Mutating a minibinder against tRNA dimethylallyltransferase

The target is tRNA dimethylallyltransferase, with this sequence: MQDDYTQQIHLICGSTGAGKTTYARELANKIGGVVFSIDEWMVSLFGEDAPESLSPAWIFPRVHRCEAQMWATALQLGRLGIPSILDFGFQRHEHRQRYAAFAKQAQLTIRLHVLDVDASVRWKRIEARNKEKGDTFHMEITRGMFDYIETTWELPGDDELVRTEQLPSN

The starting binder has this sequence: RRRRRRRMSEKQRKALAEFMREFNEQEKEARKNDNDDARKGLLIFFSSSMETFDPEDTEEVLREYFGE

A model of the two together, with the target as the first chain:
């Protein structure tokens, strides 16, 4: 019988500025897992073909197709005993519950990692990043964008199993 | 379960409209300056923010505030 932890699915959960990507990469190195990043797949597959004006109608189907393919690959890895780390945002309870159900159906264990970083700390990180990007002519996450996203952020409840809280020092 | 909580409040609708206005402004700026890095950043940000959008509510807000 394979160890349950060698076949686990890991969800990385946190709102904007929580440090999800860094955490996912470090976890993968620690446990010998593979990271699946929605950001990387969208850019790699669709970045050069993106229309001049992005819209929900263009984005939604492509995000869903990326997630489906990444999950199908994670299932294959699970059969080989290799953990998968899903860096999909997981800000909403319904999204997390959907993947918990997927893992249960596949008889794979699931672990939720929660980066519960205070909003004021996350905003200060974003402000610093905006200043660097402004100096290098990059996209800016505005306060208005941050505030909207915060209205939708759903901190995991007690009914969600294992979680890891991480408060970055900076 | 009832689905009332999936609907946006008026405050949330206004916040989403402001989000989209600022996003569209940066998209226009990136296009004007032929800035590939900014365009990729916008794609990343919008993609990672998808779960913050209810498709039905978002289309209604876009129509109401931007006159589709």
């Amino acid at each position: 019988m394979q160890d349950d932890y060698t076949q686990q699915i890991h969800l990385i959960c946190g709102s904007t500025g929580a440090g999800k990507t860094t955490y996912a990469r470090e976890l993968a190195n620690k446990i010998g897992g593979v990271v699946f990043s929605i950001d990387e797949w969208m850019v790699s597959l669709f970045g050069e073909d993106a229309p001049e004006s992005l819209s929900p109608a263009w984005i939604f189907p492509r995000v869903h197709r990326c997630e489906a393919q990444m999950w199908a690959t994670a299932l294959q890895l699970g059969r080989l005993g290799i953990p998968s780390i899903l860096d999909f945002g997981f800000q909403r309870h319904e999204h997390r519950q959907r993947y918990a159900a997927f893992a249960k159906q596949a008889q794979l264990t699931i672990r939720l990692h929660v980066l519960d970083v205070d909003a004021s700390v996350r905003w200060k990180r974003i402000e610093a990043r905006n200043k660097e990007k402004g100096d290098t002519f990059h996209m800016e996450i505005t306060r208005g964008m941050f505030d909207y996203i915060e209205t939708t952020w759903e901190l995991p409840g007690d009914d969600e199993l294992v979680r890891t809280e991480q408060l970055p020092s900076n | 379960r009832r689905r009332r909580r999936r609907r946006m409040s008026e405050k949330q609708r206004k916040a989403l409209a402001e989000f989209m206005r600022e996003f569209n402004e940066q998209e226009k700026e990136a296009r004007k300056n032929d800035n590939d890095d900014a365009r990729k950043g916008l794609l990343i940000f919008f993609s990672s923010s998808m779960e913050t959008f209810d498709p039905e509510d978002t289309e209604e807000v876009l129509r109401e505030y931007f006159g589709e």

All structures and outcomes described here come from computed predictions of the interface, and none from measured binding.

The first step makes the mutations A15I and D37L in the starting binder, which serves as the baseline. Ala15, in the binder's first helix, rests on target Tyr148, while Asp37, in its second helix, only grazes target His138. The pair is expected to reduce affinity and is discarded. Ile15 still meets target Tyr148 and Leu37 reaches target Phe137, but binder Phe19 loses target Ile149. Extra bulk at position 15 may disturb Phe19, one turn away, although neither mutation is tested alone.

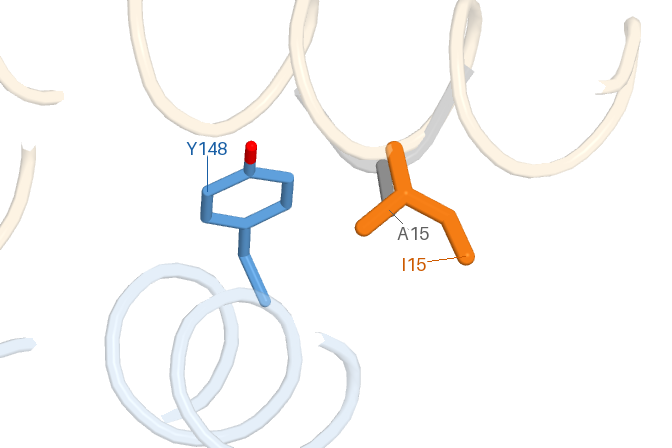
A15I beside target Tyr148, with the old side chain in gray, the new one in orange and the target in blue. Dashes in these pictures mark polar contacts in a single prediction; the text follows the consensus of the predictions, so the two can differ.

The next step is R31V. Arg31, in the first helix, lies against target Glu52 and hydrogen-bonds to its backbone. Affinity is expected to stay about the same, and the baseline stands. Valine keeps the packing but has no side-chain donor, which suggests that this hydrogen bond contributes little.

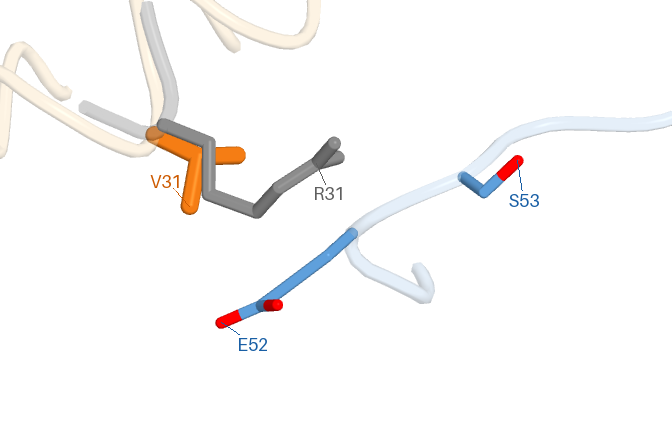
R31V with target Glu52 and Ser53.

L42M and F46L both fall in the second helix, where Leu42 touches target Met139 and Phe46 spans target Leu54, Ser55, Pro56 and Ile59. No appreciable change in affinity is expected, so neither is kept. The new methionine still meets Met139, while the leucine retains only Ile59. New contacts elsewhere, including hydrogen bonds from binder Arg39 to the target backbone at Pro51 and Glu52, may offset the loss.

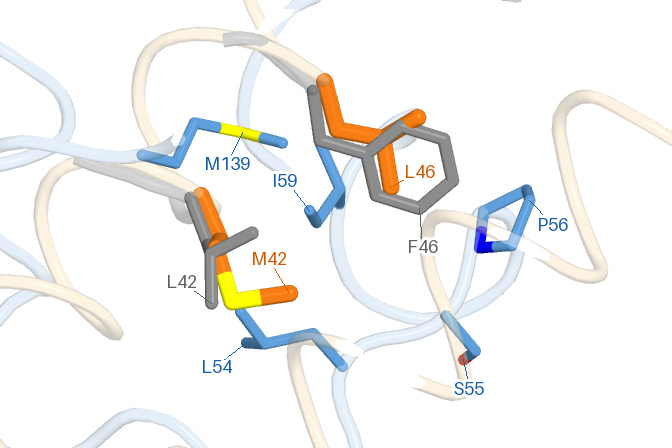
F46L and L42M with target Leu54, Ser55, Pro56, Ile59 and Met139.

L16F and E22R follow in the first helix. Leu16 leans on target Tyr148, and Glu22 contacts and hydrogen-bonds to target Thr142. Together they are expected to reduce affinity sharply and are dropped. The binder can no longer be placed reliably on the target, so there are no new contacts to interpret. Crowding by the ring and the reversal of charge are both possible causes.

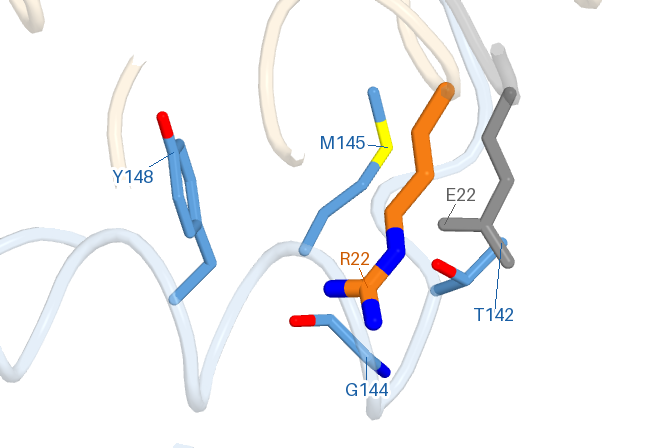
E22R with target Thr142, Gly144, Met145 and Tyr148.

Another step combines R6V, E27R and A38G. Arg6, in the binder's opening loop, forms a salt bridge with target Glu94. Glu27, in the first helix, lies against target Ser53 and Leu54 and bonds to the latter's backbone, while Ala38, in the second, skims target Phe137 to Met139. This combination is expected to reduce affinity greatly and is set aside. The salt bridge disappears, Arg27 bonds to the backbone of target Pro51 and Glu52, and the binder shifts, its Phe23 and Phe45 both leaving target Met145. Exchanging a hydrogen-bond acceptor for a donor may drive the shift, and glycine may loosen the helix, but the effects cannot be separated.

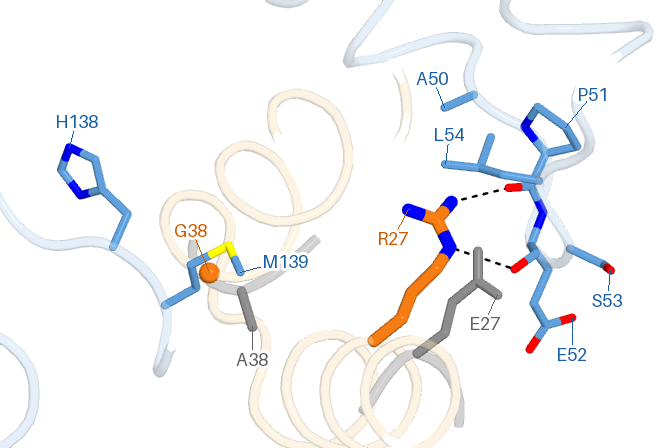
E27R and A38G with target Ala50 through Leu54, His138 and Met139.

I44R and S49Q alter the second helix. Ile44 sits against target Asp39 and Val43, and Ser49 scarcely reaches target Ile149. The pair is expected to enhance affinity, and this design becomes the baseline. Arg44 keeps both of isoleucine's partners, while Gln49 settles against Ile149 and hydrogen-bonds to target Gln91. Arginine plausibly suits the acidic surroundings while its aliphatic stem preserves packing, and glutamine appears to span a gap that serine cannot. Either or both could account for the gain.

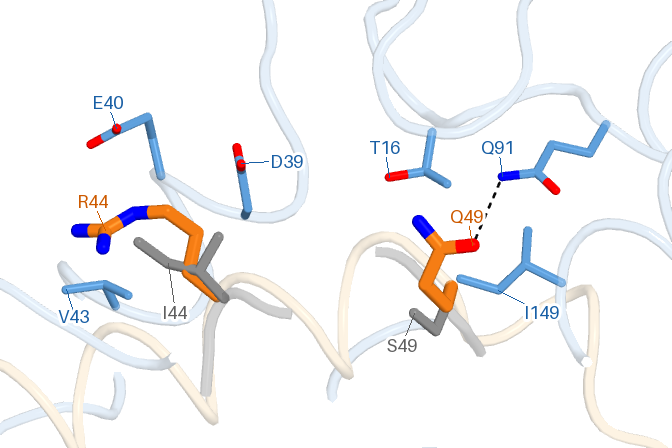
I44R and S49Q with target Asp39, Glu40, Val43, Gln91 and Ile149.

Next come L42F, F45W and F53W. In the second helix, Leu42 touches target Met139, and Phe45 nestles among target Met139, Ile141 and Ile149. Phe53, in the following loop, contacts target Phe60 and Tyr148. A large reduction in affinity is expected, and the baseline is retained. Trp45 and Trp53 gain hydrogen bonds to target Thr16 and Tyr148, respectively, but Trp53 leaves Phe60, and binder Met20 and Phe46 both lose target Pro56. The larger rings may disrupt the hydrophobic fit by more than the new bonds repay.

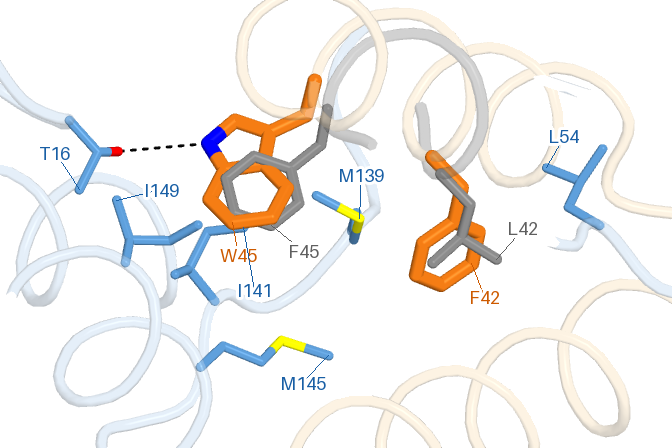
F45W and L42F with target Thr16, Met139, Ile141 and Ile149.

E51D shortens an acidic side chain in the second helix. Glu51 hydrogen-bonds to the backbone of target Phe90, Gln91 and Arg92, as well as to target His95. The mutation is expected to enhance affinity and joins the baseline. Asp51 keeps the bonds to Gln91, Arg92 and His95, and neighboring binder Thr52 now also touches Gln91. With one less methylene, the carboxylate may draw the helix closer to this target loop, or give up less freedom on binding.

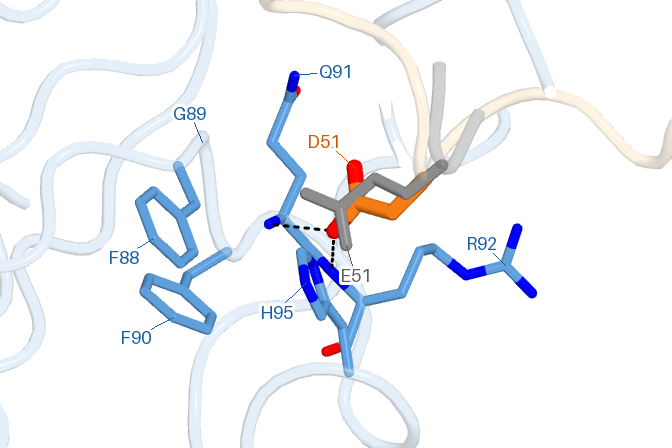
E51D with target Phe88 through Arg92 and His95.

The following step brings F23I and E27P to the first helix and F46V to the second. Phe23 and Glu27 both contact target Leu54, with Glu27 also bonding to its backbone and touching target Ser53. Phe46 covers target Pro56 and Ile59. These mutations are expected to reduce affinity severely, and none is carried forward. Ile23 and Pro27 lie toward target Met139 instead, while Val46 meets Leu54 and Ile59. Proline probably distorts the helix, and the removal of two rings may compound the damage.

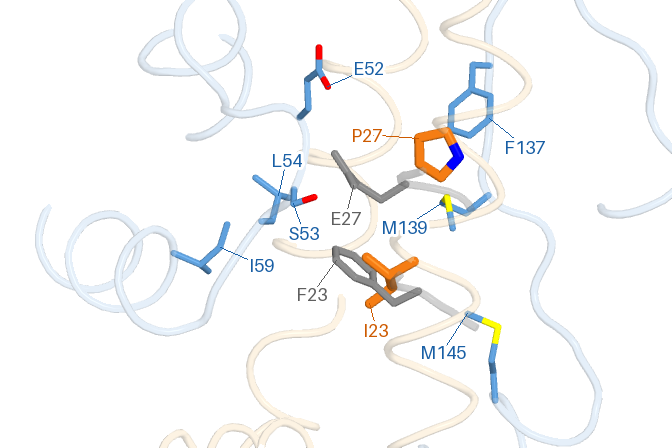
E27P and F23I with target Ser53, Leu54, Phe137 and Met139.

R3Y, D37K and M50A are then tried together. Arg3, in the opening loop, has no lasting target contact. In the second helix, Asp37 brushes target Phe137 and His138, and Met50 presses against target Phe60, Val63 and His64. Enhanced affinity is expected, and all three enter the baseline. Tyr3 remains unengaged, Lys37 rests on His138, and Ala50 retains only Val63. Lysine's reach may help, or alanine may relieve crowding, but the contacts do not single out a cause.

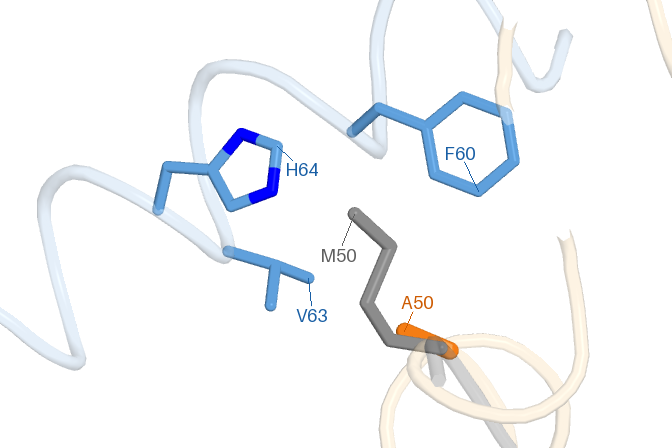
M50A with target Phe60, Val63 and His64.

R4E reverses a charge in the opening loop, where Arg4 has no stable partner on the target. It is expected to leave affinity essentially unchanged and is not adopted. Glu4 comes only into slight contact with target Glu94, so the position is probably too peripheral to matter much.

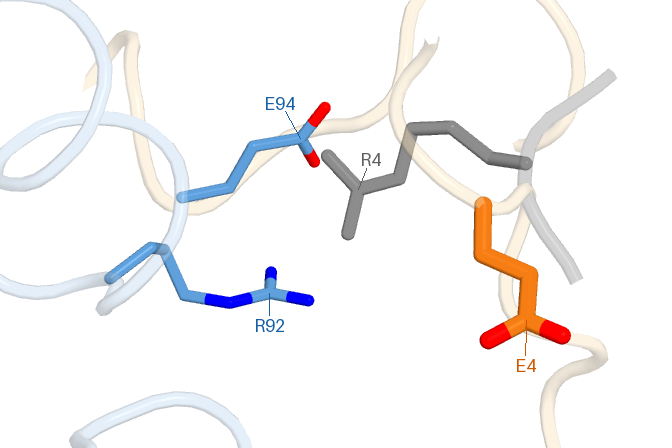
R4E with target Arg92 and Glu94.

K40A truncates a lysine of the second helix that lies along target Val43 and Gly47 and forms a salt bridge with target Glu48. The expected affinity hardly moves, and lysine stays. Ala40 just reaches Val43 and the bridge is gone, but so is a close approach between binder Asp36 and the similarly charged Glu48. The lost attraction and the relieved repulsion may roughly cancel.

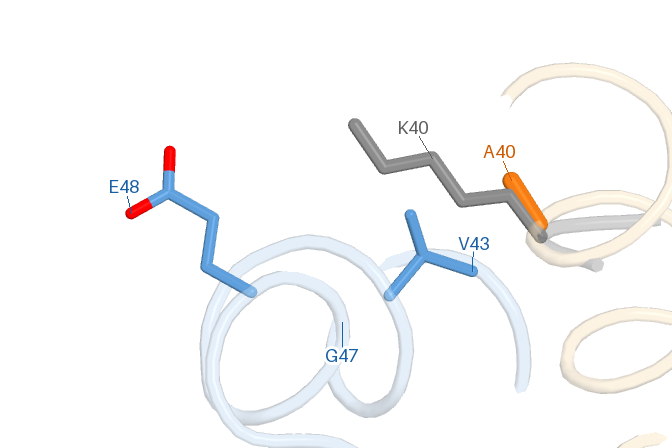
K40A with target Val43, Gly47 and Glu48.

F23Y and F53Y each add a hydroxyl to a binder ring. Phe23 rests on target Leu54, and Phe53 on target Phe60 and Tyr148. The step is expected to reduce affinity steeply, so both phenylalanines remain. The tyrosines keep the same partners, and their own contacts do not explain the drop. Elsewhere, binder Phe19 loses target Ile149 and binder Met20 loses target Pro56. One possibility is that a hydroxyl is costly to bury here and unsettles the first helix.

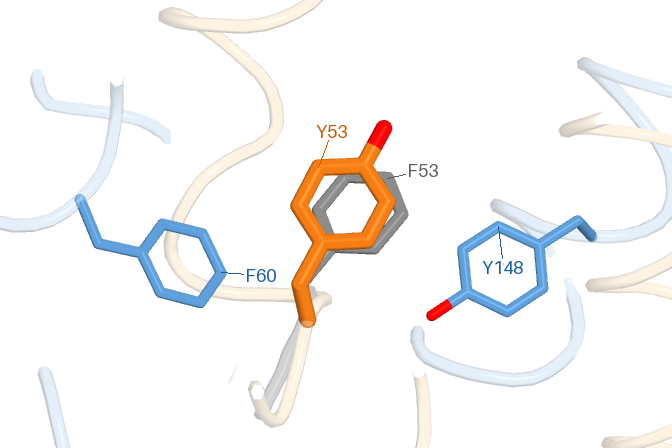
F53Y with target Phe60 and Tyr148.

R1M, E22D and T52V make up the next step. Arg1, at the binder's tip, has no steady contact. Glu22 touches and hydrogen-bonds to target Thr142 and Met145. Thr52, ending the second helix, contacts target Gln91 and Thr152 and bonds through its backbone to target Tyr148. Little change in affinity is expected, and the baseline holds. Met1 stays free, Asp22 keeps the bond to Thr142 but not that to the Met145 backbone, and Val52 reproduces threonine's contacts. The two interface mutations seem conservative enough to be tolerated.

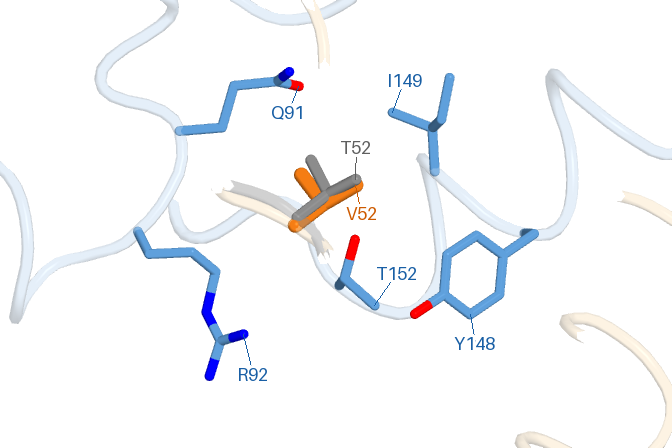
T52V with target Gln91, Arg92, Tyr148, Ile149 and Thr152.

T52V is also tried alone, replacing the same threonine beside target Gln91, Tyr148 and Thr152. It is expected to have little effect on affinity and is not kept. Valine loses Thr152 here but retains Gln91 and the bond to Tyr148. That bond uses the binder's backbone, and the two side chains are similar in shape, so the hydroxyl appears dispensable.

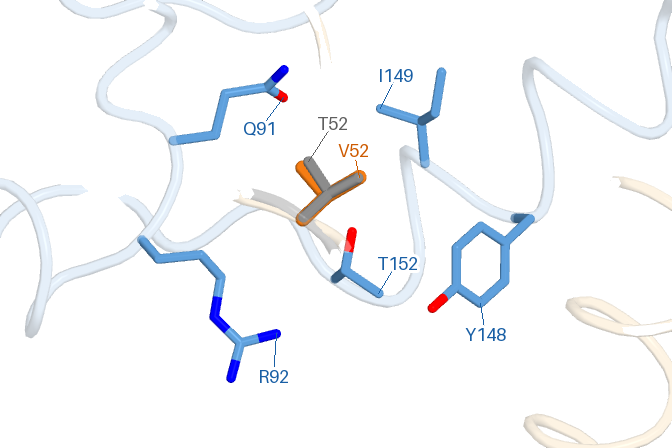
T52V among target Gln91, Arg92, Tyr148, Ile149 and Thr152.

A further step joins R4E, N35D and P55V. Arg4 has no fixed partner, Asn35 touches target Phe137 from the loop between the first two helices, and Pro55 meets target Phe60 from the third helix. Affinity is expected to remain much as it is, and the baseline is unchanged. Neither Glu4 nor Asp35 holds a contact, while Val55 stays on Phe60. The asparagine's contact seems minor, and valine apparently supplies enough nonpolar surface to replace proline.

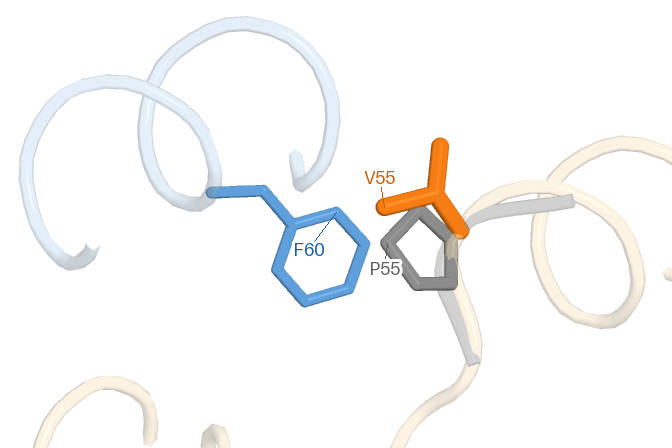
P55V with target Phe60.

The best design overall carries R3Y, D37K, I44R, S49Q, M50A and E51D. Together these are expected to enhance affinity greatly over the starting binder, and the interface is predicted with confidence. Its sequence is: RRYRRRRMSEKQRKALAEFMREFNEQEKEARKNDNDKARKGLLRFFSSQADTFDPEDTEEVLREYFGE

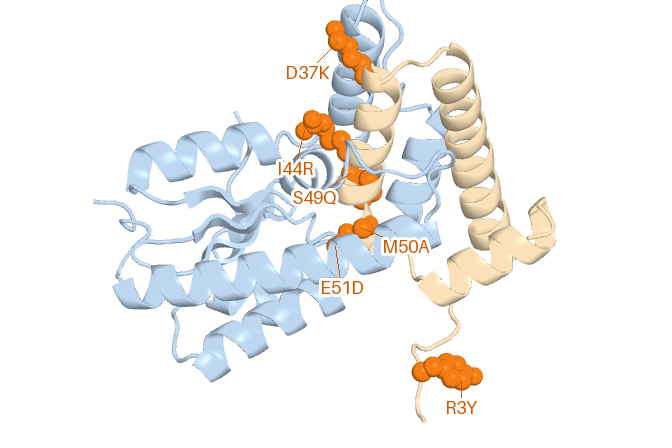
The whole final complex, with the target in pale blue, the binder in pale orange and the side chains that differ from the start as orange spheres.

Against this target, the predictions favor a hydrophobic face of closely fitted side chains. Binder Ala15, Leu16, Phe19 and Phe53 gather around target Tyr148, binder Phe45 lies among target Met139, Ile141 and Ile149, and binder Phe23 and Phe46 cover the target stretch from Leu54 to Phe60. Modest nonpolar replacements are tolerated at binder position 52 and, in the combinations tried, at 42, 46 and 55.

Among the polar contacts, the clearest preference is for aspartate over glutamate at binder position 51, facing the backbone of target Gln91 and Arg92 and nearby His95. With support only from grouped mutations, the predictions also favor binder Arg44 beside target Asp39 and Glu40, with which it forms a salt bridge in the final model, binder Gln49 reaching target Gln91, binder Lys37 on target His138, and a small binder Ala50 against target Val63.

The predictions disfavor combinations that enlarge or add hydroxyls to the central hydrophobic side chains, and those that put arginine in place of the binder's hydrogen-bonding acids at 22 and 27 or proline at 27. What they favor is a binder that keeps its helices and nonpolar fit intact while matching the length and charge of its polar side chains to their partners.